# Designing a minibinder against Melvirus gamma-glutamyl cyclotransferase

The surface that the binder covers on Melvirus gamma-glutamyl cyclotransferase is built mostly from loops, with short stretches of helix alongside. It mixes aromatic and aliphatic side chains with polar groups, acids and several glycines. All structures here are generated by a model, and the effects on binding are computed from them, not measured.

Target sequence: MDLSQQLVNKTVAVYGTLRKGCGNHHILQGLDFQRDVIQGFKMYDLGGFPYVVHTGDHNDSISVELYEVPDYDTARRLDSLEGYHHTQGFTGFYNRIKVRTALNKEVYLYVFPNHEGEDEIESGDWVYHTDQRGWL

Starting binder, 92 residues: MRYITREELDKLTLKEKRIVLFYWKKGMGTDDPKENLRYLREYVEQLAKIGVEISKEVFEEAKRILFAPDGDVGMAQSRITLYILEEKAKRQ

Computed backbone of the complex, before any changes:
Amino acid sequence: MDLSQQLVNKTVAVYGTLRKGCGNHHILQGLDFQRDVIQGFKMYDLGGFPYVVHTGDHNDSISVELYEVPDYDTARRLDSLEGYHHTQGFTGFYNRIKVRTALNKEVYLYVFPNHEGEDEIESGDWVYHTDQRGWL
Amino acid sequence: MRYITREELDKLTLKEKRIVLFYWKKGMGTDDPKENLRYLREYVEQLAKIGVEISKEVFEEAKRILFAPDGDVGMAQSRITLYILEEKAKRQ
């Protein structure tokens, strides 16, 4: 069974380099999005891109953009970027899980299973974290 | 020809793991073979900066994987990363 097919016509929540204006956004180029928040996760800085880990604490939140995945090619490129294999699933990079956002949307989210010792991005917002000029 | 696993990734030092994950994201974000080859070269260069040397033979093998019909840059990178683990195992 091809696991990337599960994403087709579903919503993915992106929080890092796939976000609008970030280095991997071209995979989602031309697609509209909504801003949302996912609770129960902390964000950490891997140096150039982030990951998130489930904490279960509703006071922990991450800022996301929601995209509907229009076709298999897009789904496959998203999964490949995150190291989620289209037939094997989790291979040691990001896992893909289904969660519900603060605006009550059911979405797929790429996560690390555990904190790896990196520094926390306390805002939970990768774009804010990296965009000093946009705020000053 | 395969991706490394999370268990294998966790055997790397933190410095090595950061380089691996950074170049995974860079390479898997494009399907341009020229850019993917550049990212493989940069990956090896960054490893060298932290004292991790990749053999010429392994790099050539990674290039063959990159251009194989069923290969991709992630598998090519993984071949290089597995070499790091192989060399660590020899020192034990």

Each step applies one or more replacements to the working design, the best binder so far, and is compared with it. At the outset the model cannot place the binder reliably on the target, so its residues have no dependable contacts.

## Step 1: K17N/M28I

In the binder's second helix, K17 becomes a neutral amide and flexible M28 a branched isoleucine. The pair is predicted to be harmful and is dropped. The placement stays uncertain, leaving no contacts to explain the loss.

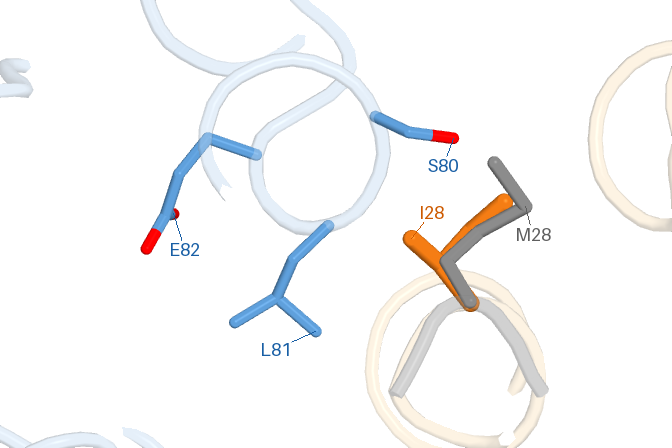
M28I near target S80, L81 and E82, with the old side chain gray, the new one orange and the target's residues blue. Each close-up shows one of several predicted models, with close polar atoms joined by dashes; the text follows the consensus of the predictions, so the two can differ.

## Step 2: Y3F/L14W/R18A/L21Y

Binder Y3, in the opening loop, loses its hydroxyl, while helix 2 takes aromatic rings at 14 and 21 and an alanine at 18. Predicted affinity falls. No reliable pose emerges, and the loss cannot be assigned to any one replacement.

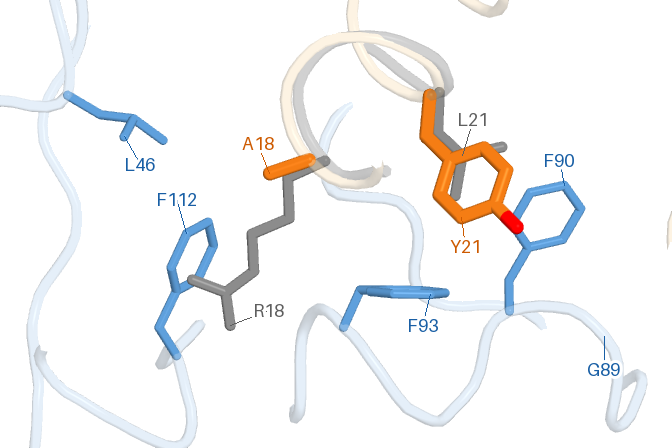
L21Y and R18A near target L46, F90, F93 and F112, with the old binder laid onto the new pose.

## Step 3: R6L/L14F/K17E/K25M

This set removes the binder's positive charges at 6 in helix 1 and at 17 and 25 in helix 2, and puts a ring at 14. The result is a predicted loss. The binder is more acidic, but without a settled pose there is no telling whether charge is the cause.

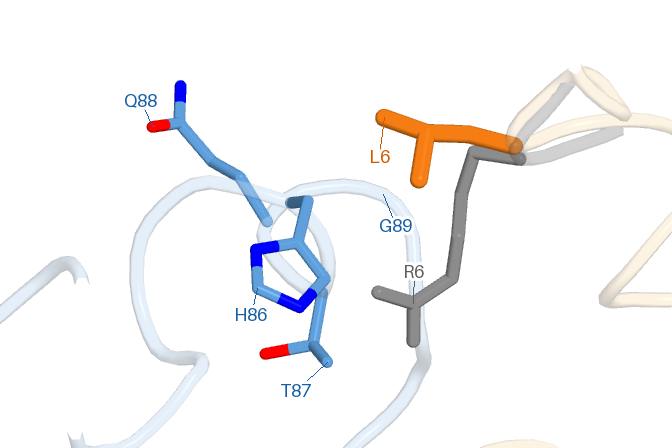
R6L near target H86, T87, Q88 and G89, with the old binder laid onto the new pose.

## Step 4: L14I

Binder L14 in helix 2 becomes its isomer, which branches closer to the backbone. The replacement is predicted to be harmless but brings no gain, so leucine stays. The fit to the target remains unresolved.

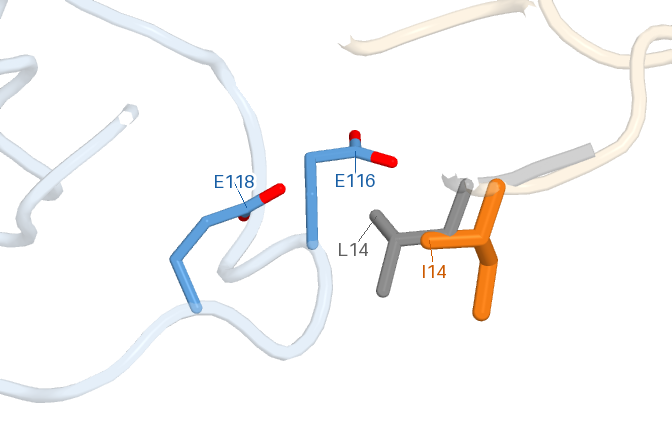
L14I near target E116 and E118.

## Step 5: I4N/R18Y/L21Y/W24E

Hydrophobic I4 in the binder's opening loop turns polar, while helix 2 receives tyrosines at 18 and 21 and an acid in place of W24. Predicted affinity drops, and the variant is set aside with its position on the target still undefined.

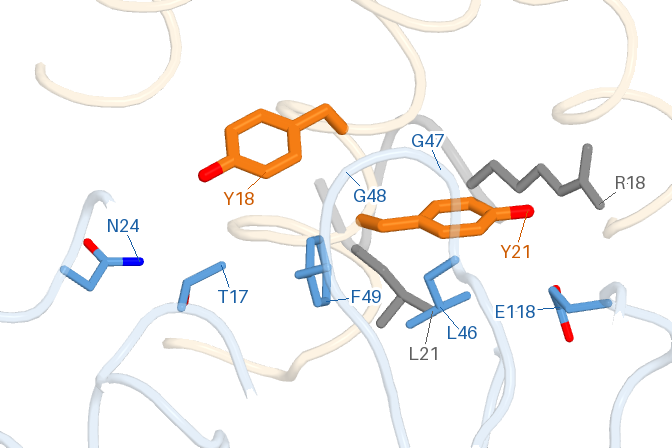
L21Y and R18Y near target N24, L46, F49 and E118.

## Step 6: Q77E

An amide in the binder's fifth helix becomes an acid of similar shape. Predicted affinity is essentially unchanged, and no dependable interface appears. The working design keeps Q77.

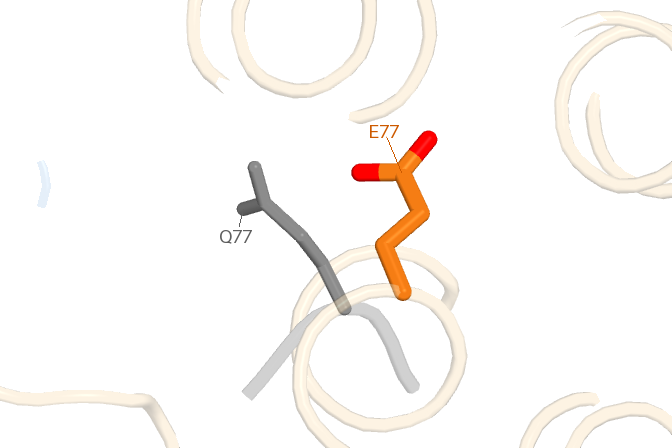
Q77E, with no target residue close enough to be drawn.

## Step 7: L9F/K25A

Binder L9 in helix 1 grows into an aromatic ring, and K25 in helix 2 shrinks to alanine. Together they give a predicted loss and are discarded. The pose is again uncertain, and their separate effects are unknown.

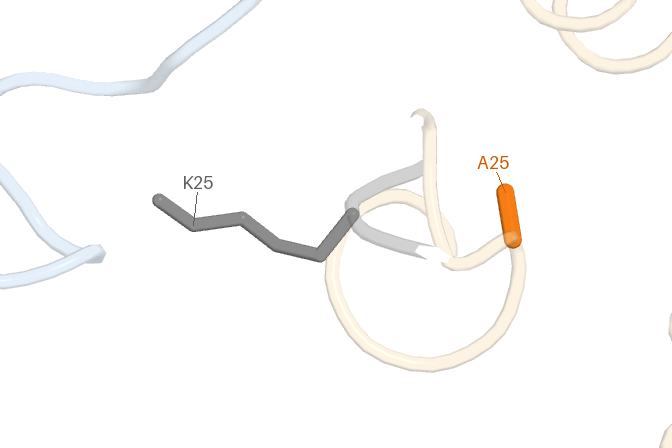
K25A, with the old binder laid onto the new pose and no target residue close enough to be drawn.

## Step 8: G29E

Binder G29 in helix 2 acquires a long acidic side chain. This is predicted to be harmful. Glycine permits backbone shapes that other residues resist, which may matter, but there is no trustworthy complex in which to check.

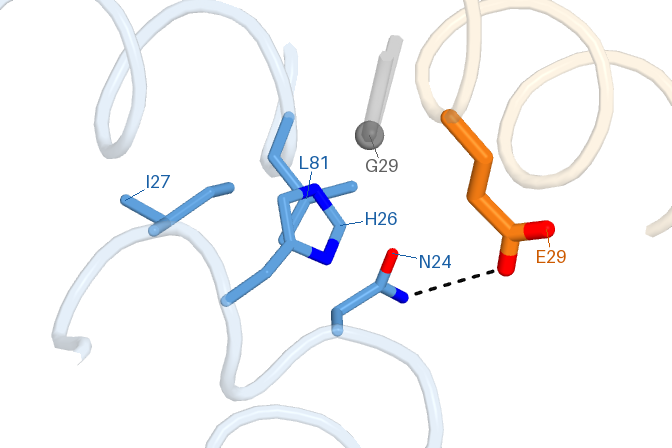
G29E near target N24, H26, I27 and L81.

## Step 9: I4K/L9Q/R18Q/L21F

The binder's hydrophobic I4 and L9 become polar, R18 loses its charge and L21 becomes aromatic. The combination is predicted to be harmless, with no advantage that would carry it forward. Since neither version docks reliably, the tie says little about what these positions tolerate.

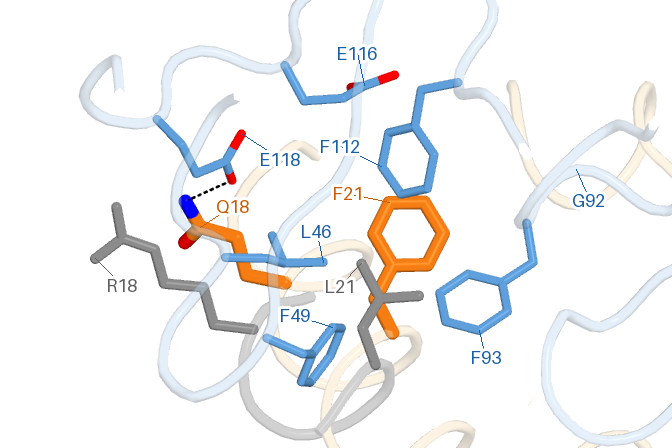
L21F and R18Q near target L46, F49, F93 and F112.

## Step 10: G29K

Binder G29 now takes a long basic side chain. Predicted affinity falls, again without a settled pose. Glutamate and lysine both lose here, so the sign of the charge alone is unlikely to be the reason.

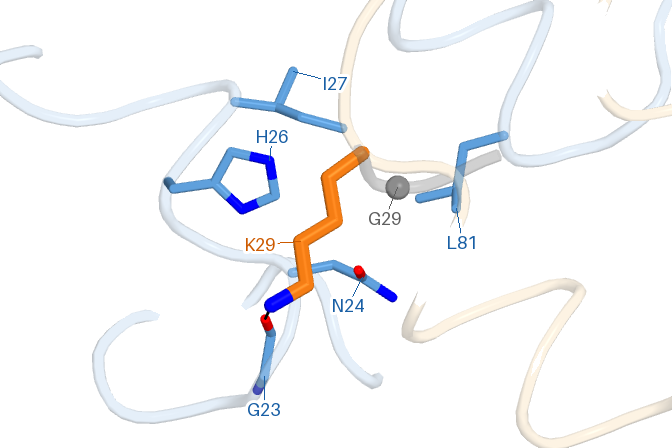
G29K near target G23, N24, H26, I27 and L81.

## Step 11: R18K/L21I/G29D/V73Y

Binder helix 2 takes conservative replacements at 18 and 21 and a short acid at 29, while V73 in helix 5 becomes tyrosine. None of the old residues has an established contact.

The set is a predicted gain and becomes the working design, now with a defined pose. Binder K18 lies against target L46, and I21 sits among target L46, F49, F93 and F112. Binder D29 hydrogen-bonds to target N24 and H26, while Y73 has no consistent partner. Aspartate may present its carboxylate at a distance that suits this polar spot better than the longer side chains tried there, but no replacement can be credited individually.

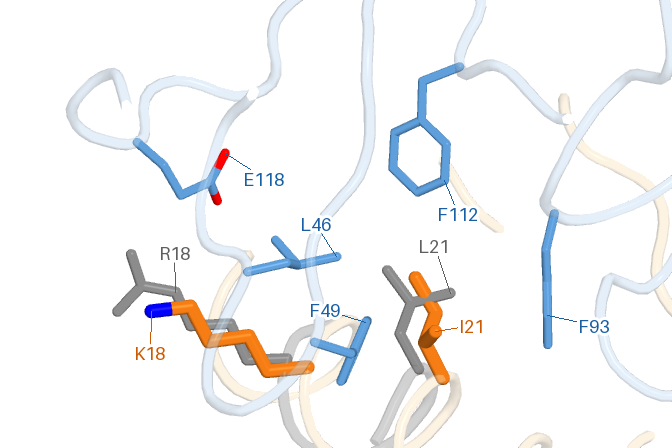
L21I and R18K near target L46, F49, F93, F112 and E118.

## Step 12: R6K

Binder R6 in helix 1 rests against target F90, G92, F112 and P113. It forms a backbone-to-backbone hydrogen bond with target T91, another hydrogen bond to the backbone of F93, and a salt bridge with E116.

Lysine is predicted to be harmful, and arginine stays. The variant no longer docks reliably although it keeps the charge. Arginine's flat guanidinium group can donate hydrogen bonds in several directions, which probably lets it serve the target's backbone and E116 together.

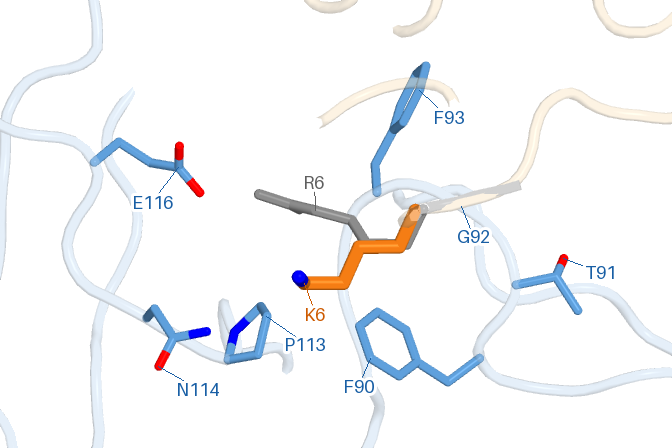
R6K near target F90, T91, F93, P113 and E116, with the variant laid onto the earlier design's pose.

## Step 13: L9F

Binder L9, about a turn along helix 1 from R6, contacts target F93. Phenylalanine is tried here again, this time alone.

Predicted affinity rises sharply, and F9 joins the working design. Its partner is still F93, so the contacts alone do not explain the size of the gain. A broader ring may simply fit that aromatic surface more closely. The loss in step 7 involved both K25A and a different background, a reminder that a losing combination can contain a useful replacement.

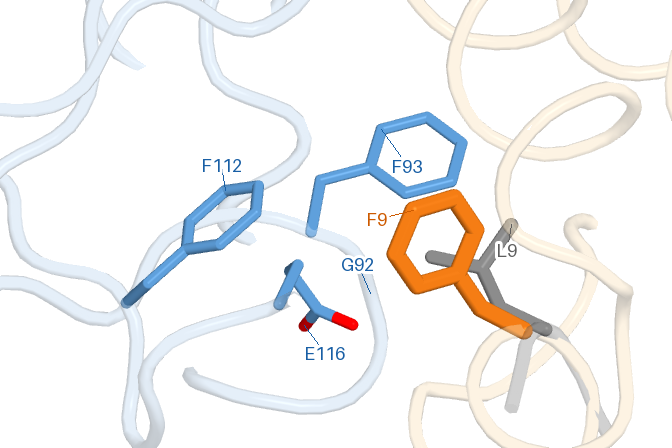
L9F near target G92, F93, F112 and E116.

## Step 14: I4V/R6L/F9H/K17E

Binder I4 and F9 both lean on target F93. Binder R6 holds the target's F90–F93 loop and, like K17, forms a salt bridge with target E116.

The set produces a large predicted loss and is rejected. The defined pose disappears. Plausibly, the smaller valine and more polar histidine cover F93 less well, while E116 loses its positive partners and faces an acid instead. These effects cannot be separated.

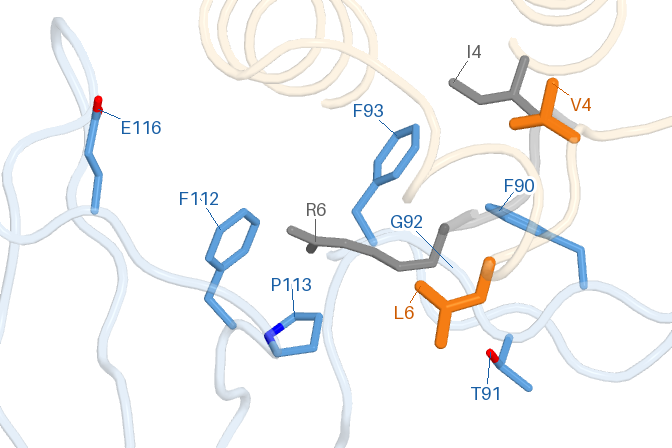
R6L and I4V near target F90, T91, F93, P113 and E116.

## Step 15: R6Y

Tyrosine replaces binder R6, which contacts target F90, G92 and P113, hydrogen-bonds to the backbone of T91 and F93, and pairs with E116.

Predicted affinity falls steeply, so R6 remains. Y6 preserves the contacts with F90, G92 and P113 and the backbone bond to T91, and binder Y3 and T5 even gain contacts with T91. Missing are the hydrogen bond to F93 and the salt bridge. Taken with R6K, this suggests that neither bulk nor charge is enough, and that the site favors arginine's combination of charge and hydrogen-bond geometry.

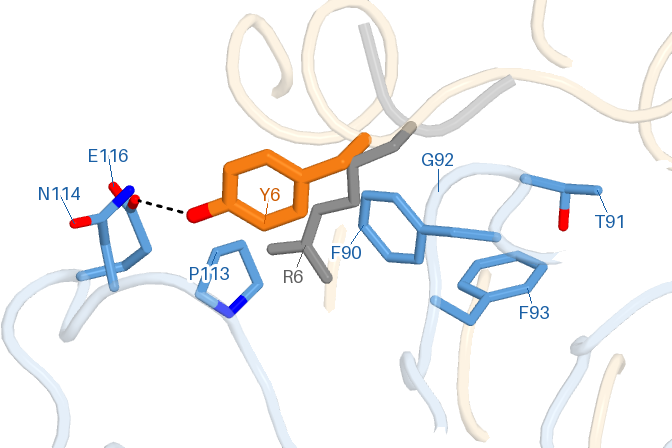
R6Y near target F90, T91, F93, P113 and E116.

## Step 16: I21L/F67Y

Binder I21, currently touching target L46, F49 and F93, returns to leucine. F67 in helix 4, which has no regular contact with the target, gains a hydroxyl.

The pair is predicted to be helpful and is carried forward. L21 keeps F49 and F93 and trades L46 for F112, while Y67 makes no lasting contact. Leucine may fit the aromatic cluster better and generally favors helices more than isoleucine does, though an indirect contribution from Y67 cannot be excluded.

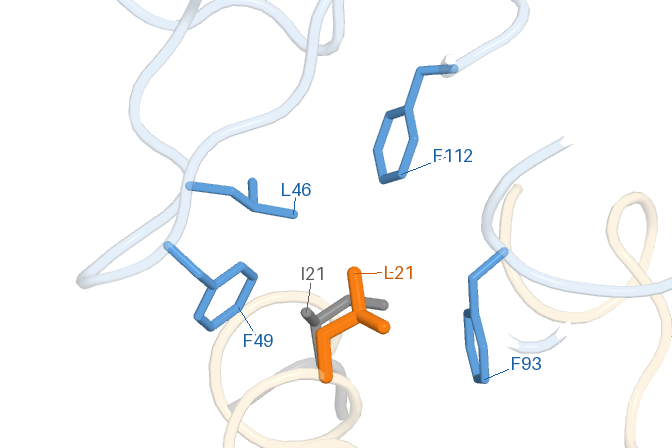
I21L near target L46, F49, F93 and F112.

## Step 17: F9L/K18R/D29G/Y73V

These binder positions revert to their starting residues. Beforehand, F9 contacts target F93 and F112, K18 contacts L46, and D29 lies against H26 and hydrogen-bonds to it and N24. Y73 has no stable partner.

The outcome is a large predicted loss, and the working design stands. L9 only grazes target G92, R18 makes marginal contact with L46 and E118, and G29 manages just a backbone hydrogen bond to H26. Binder L21 regains L46, but R6 no longer rests on F112, nor K17 on E116. Step 13 points to the loss of F9 as a likely contributor, while the shares of the other reversions are unknown.

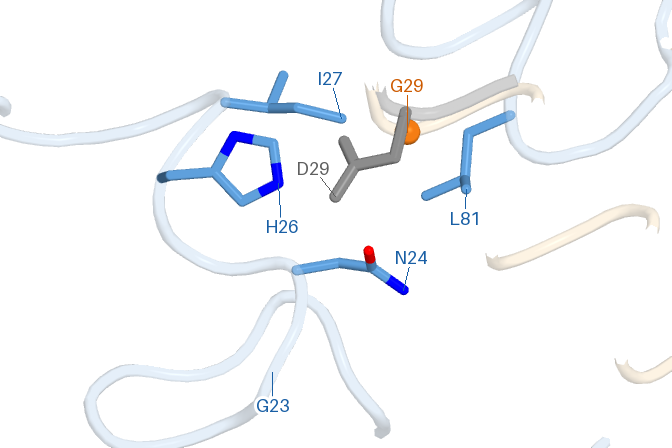
D29G near target G23, N24, H26, I27 and L81.

## The resulting design

The best design is the one from step 16, which differs from the start by L9F/R18K/G29D/F67Y/V73Y. It shows a large predicted gain over the starting binder and a confidently modelled interface.

Final sequence: MRYITREEFDKLTLKEKKIVLFYWKKGMDTDDPKENLRYLREYVEQLAKIGVEISKEVFEEAKRILYAPDGDYGMAQSRITLYILEEKAKRQ

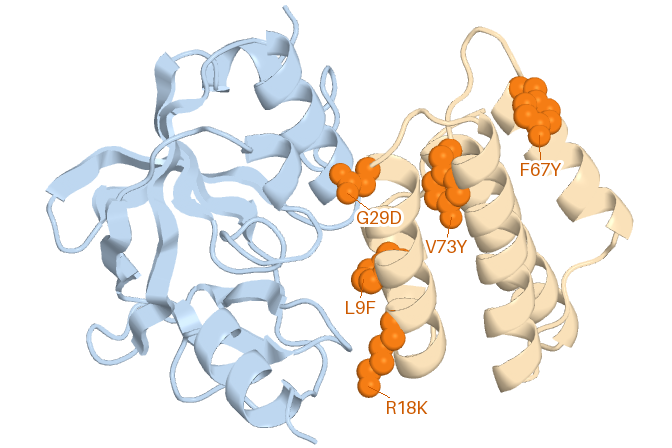
The whole final complex, with the target pale blue, the binder pale orange and the side chains that differ from the start as orange spheres.

## What this target wants from a binder

The predictions favor hydrophobic cover for target F93 and its neighbors F49 and F112, supplied by binder I4, F9, V20, L21, F22 and W24. The clearest single improvement is the aromatic ring at 9. Leucine appears to suit 21, although it was never tested alone.

They also favor arginine at binder position 6, where it joins the target's F90–F93 loop to E116, with K17 as another positive partner for that acid. Binder D10 sits near E116 with the same charge, a possible liability that remains untested.

Further along helix 2, the modelled interface uses K18 against target L46, W24 to hydrogen-bond to the backbone of S80 and L81, and M28 against S80. Binder K25 contacts target F49, L81 and Y94 and pairs with E82, while the short acid D29 meets N24 and H26. Evidence for these residues comes from contacts and combined replacements, so it is weaker.

The predictions argue most directly against lysine or tyrosine at 6 and against going back to leucine at 9. More tentatively, they discourage long charged side chains at 29 and an acid at 17, facing target E116.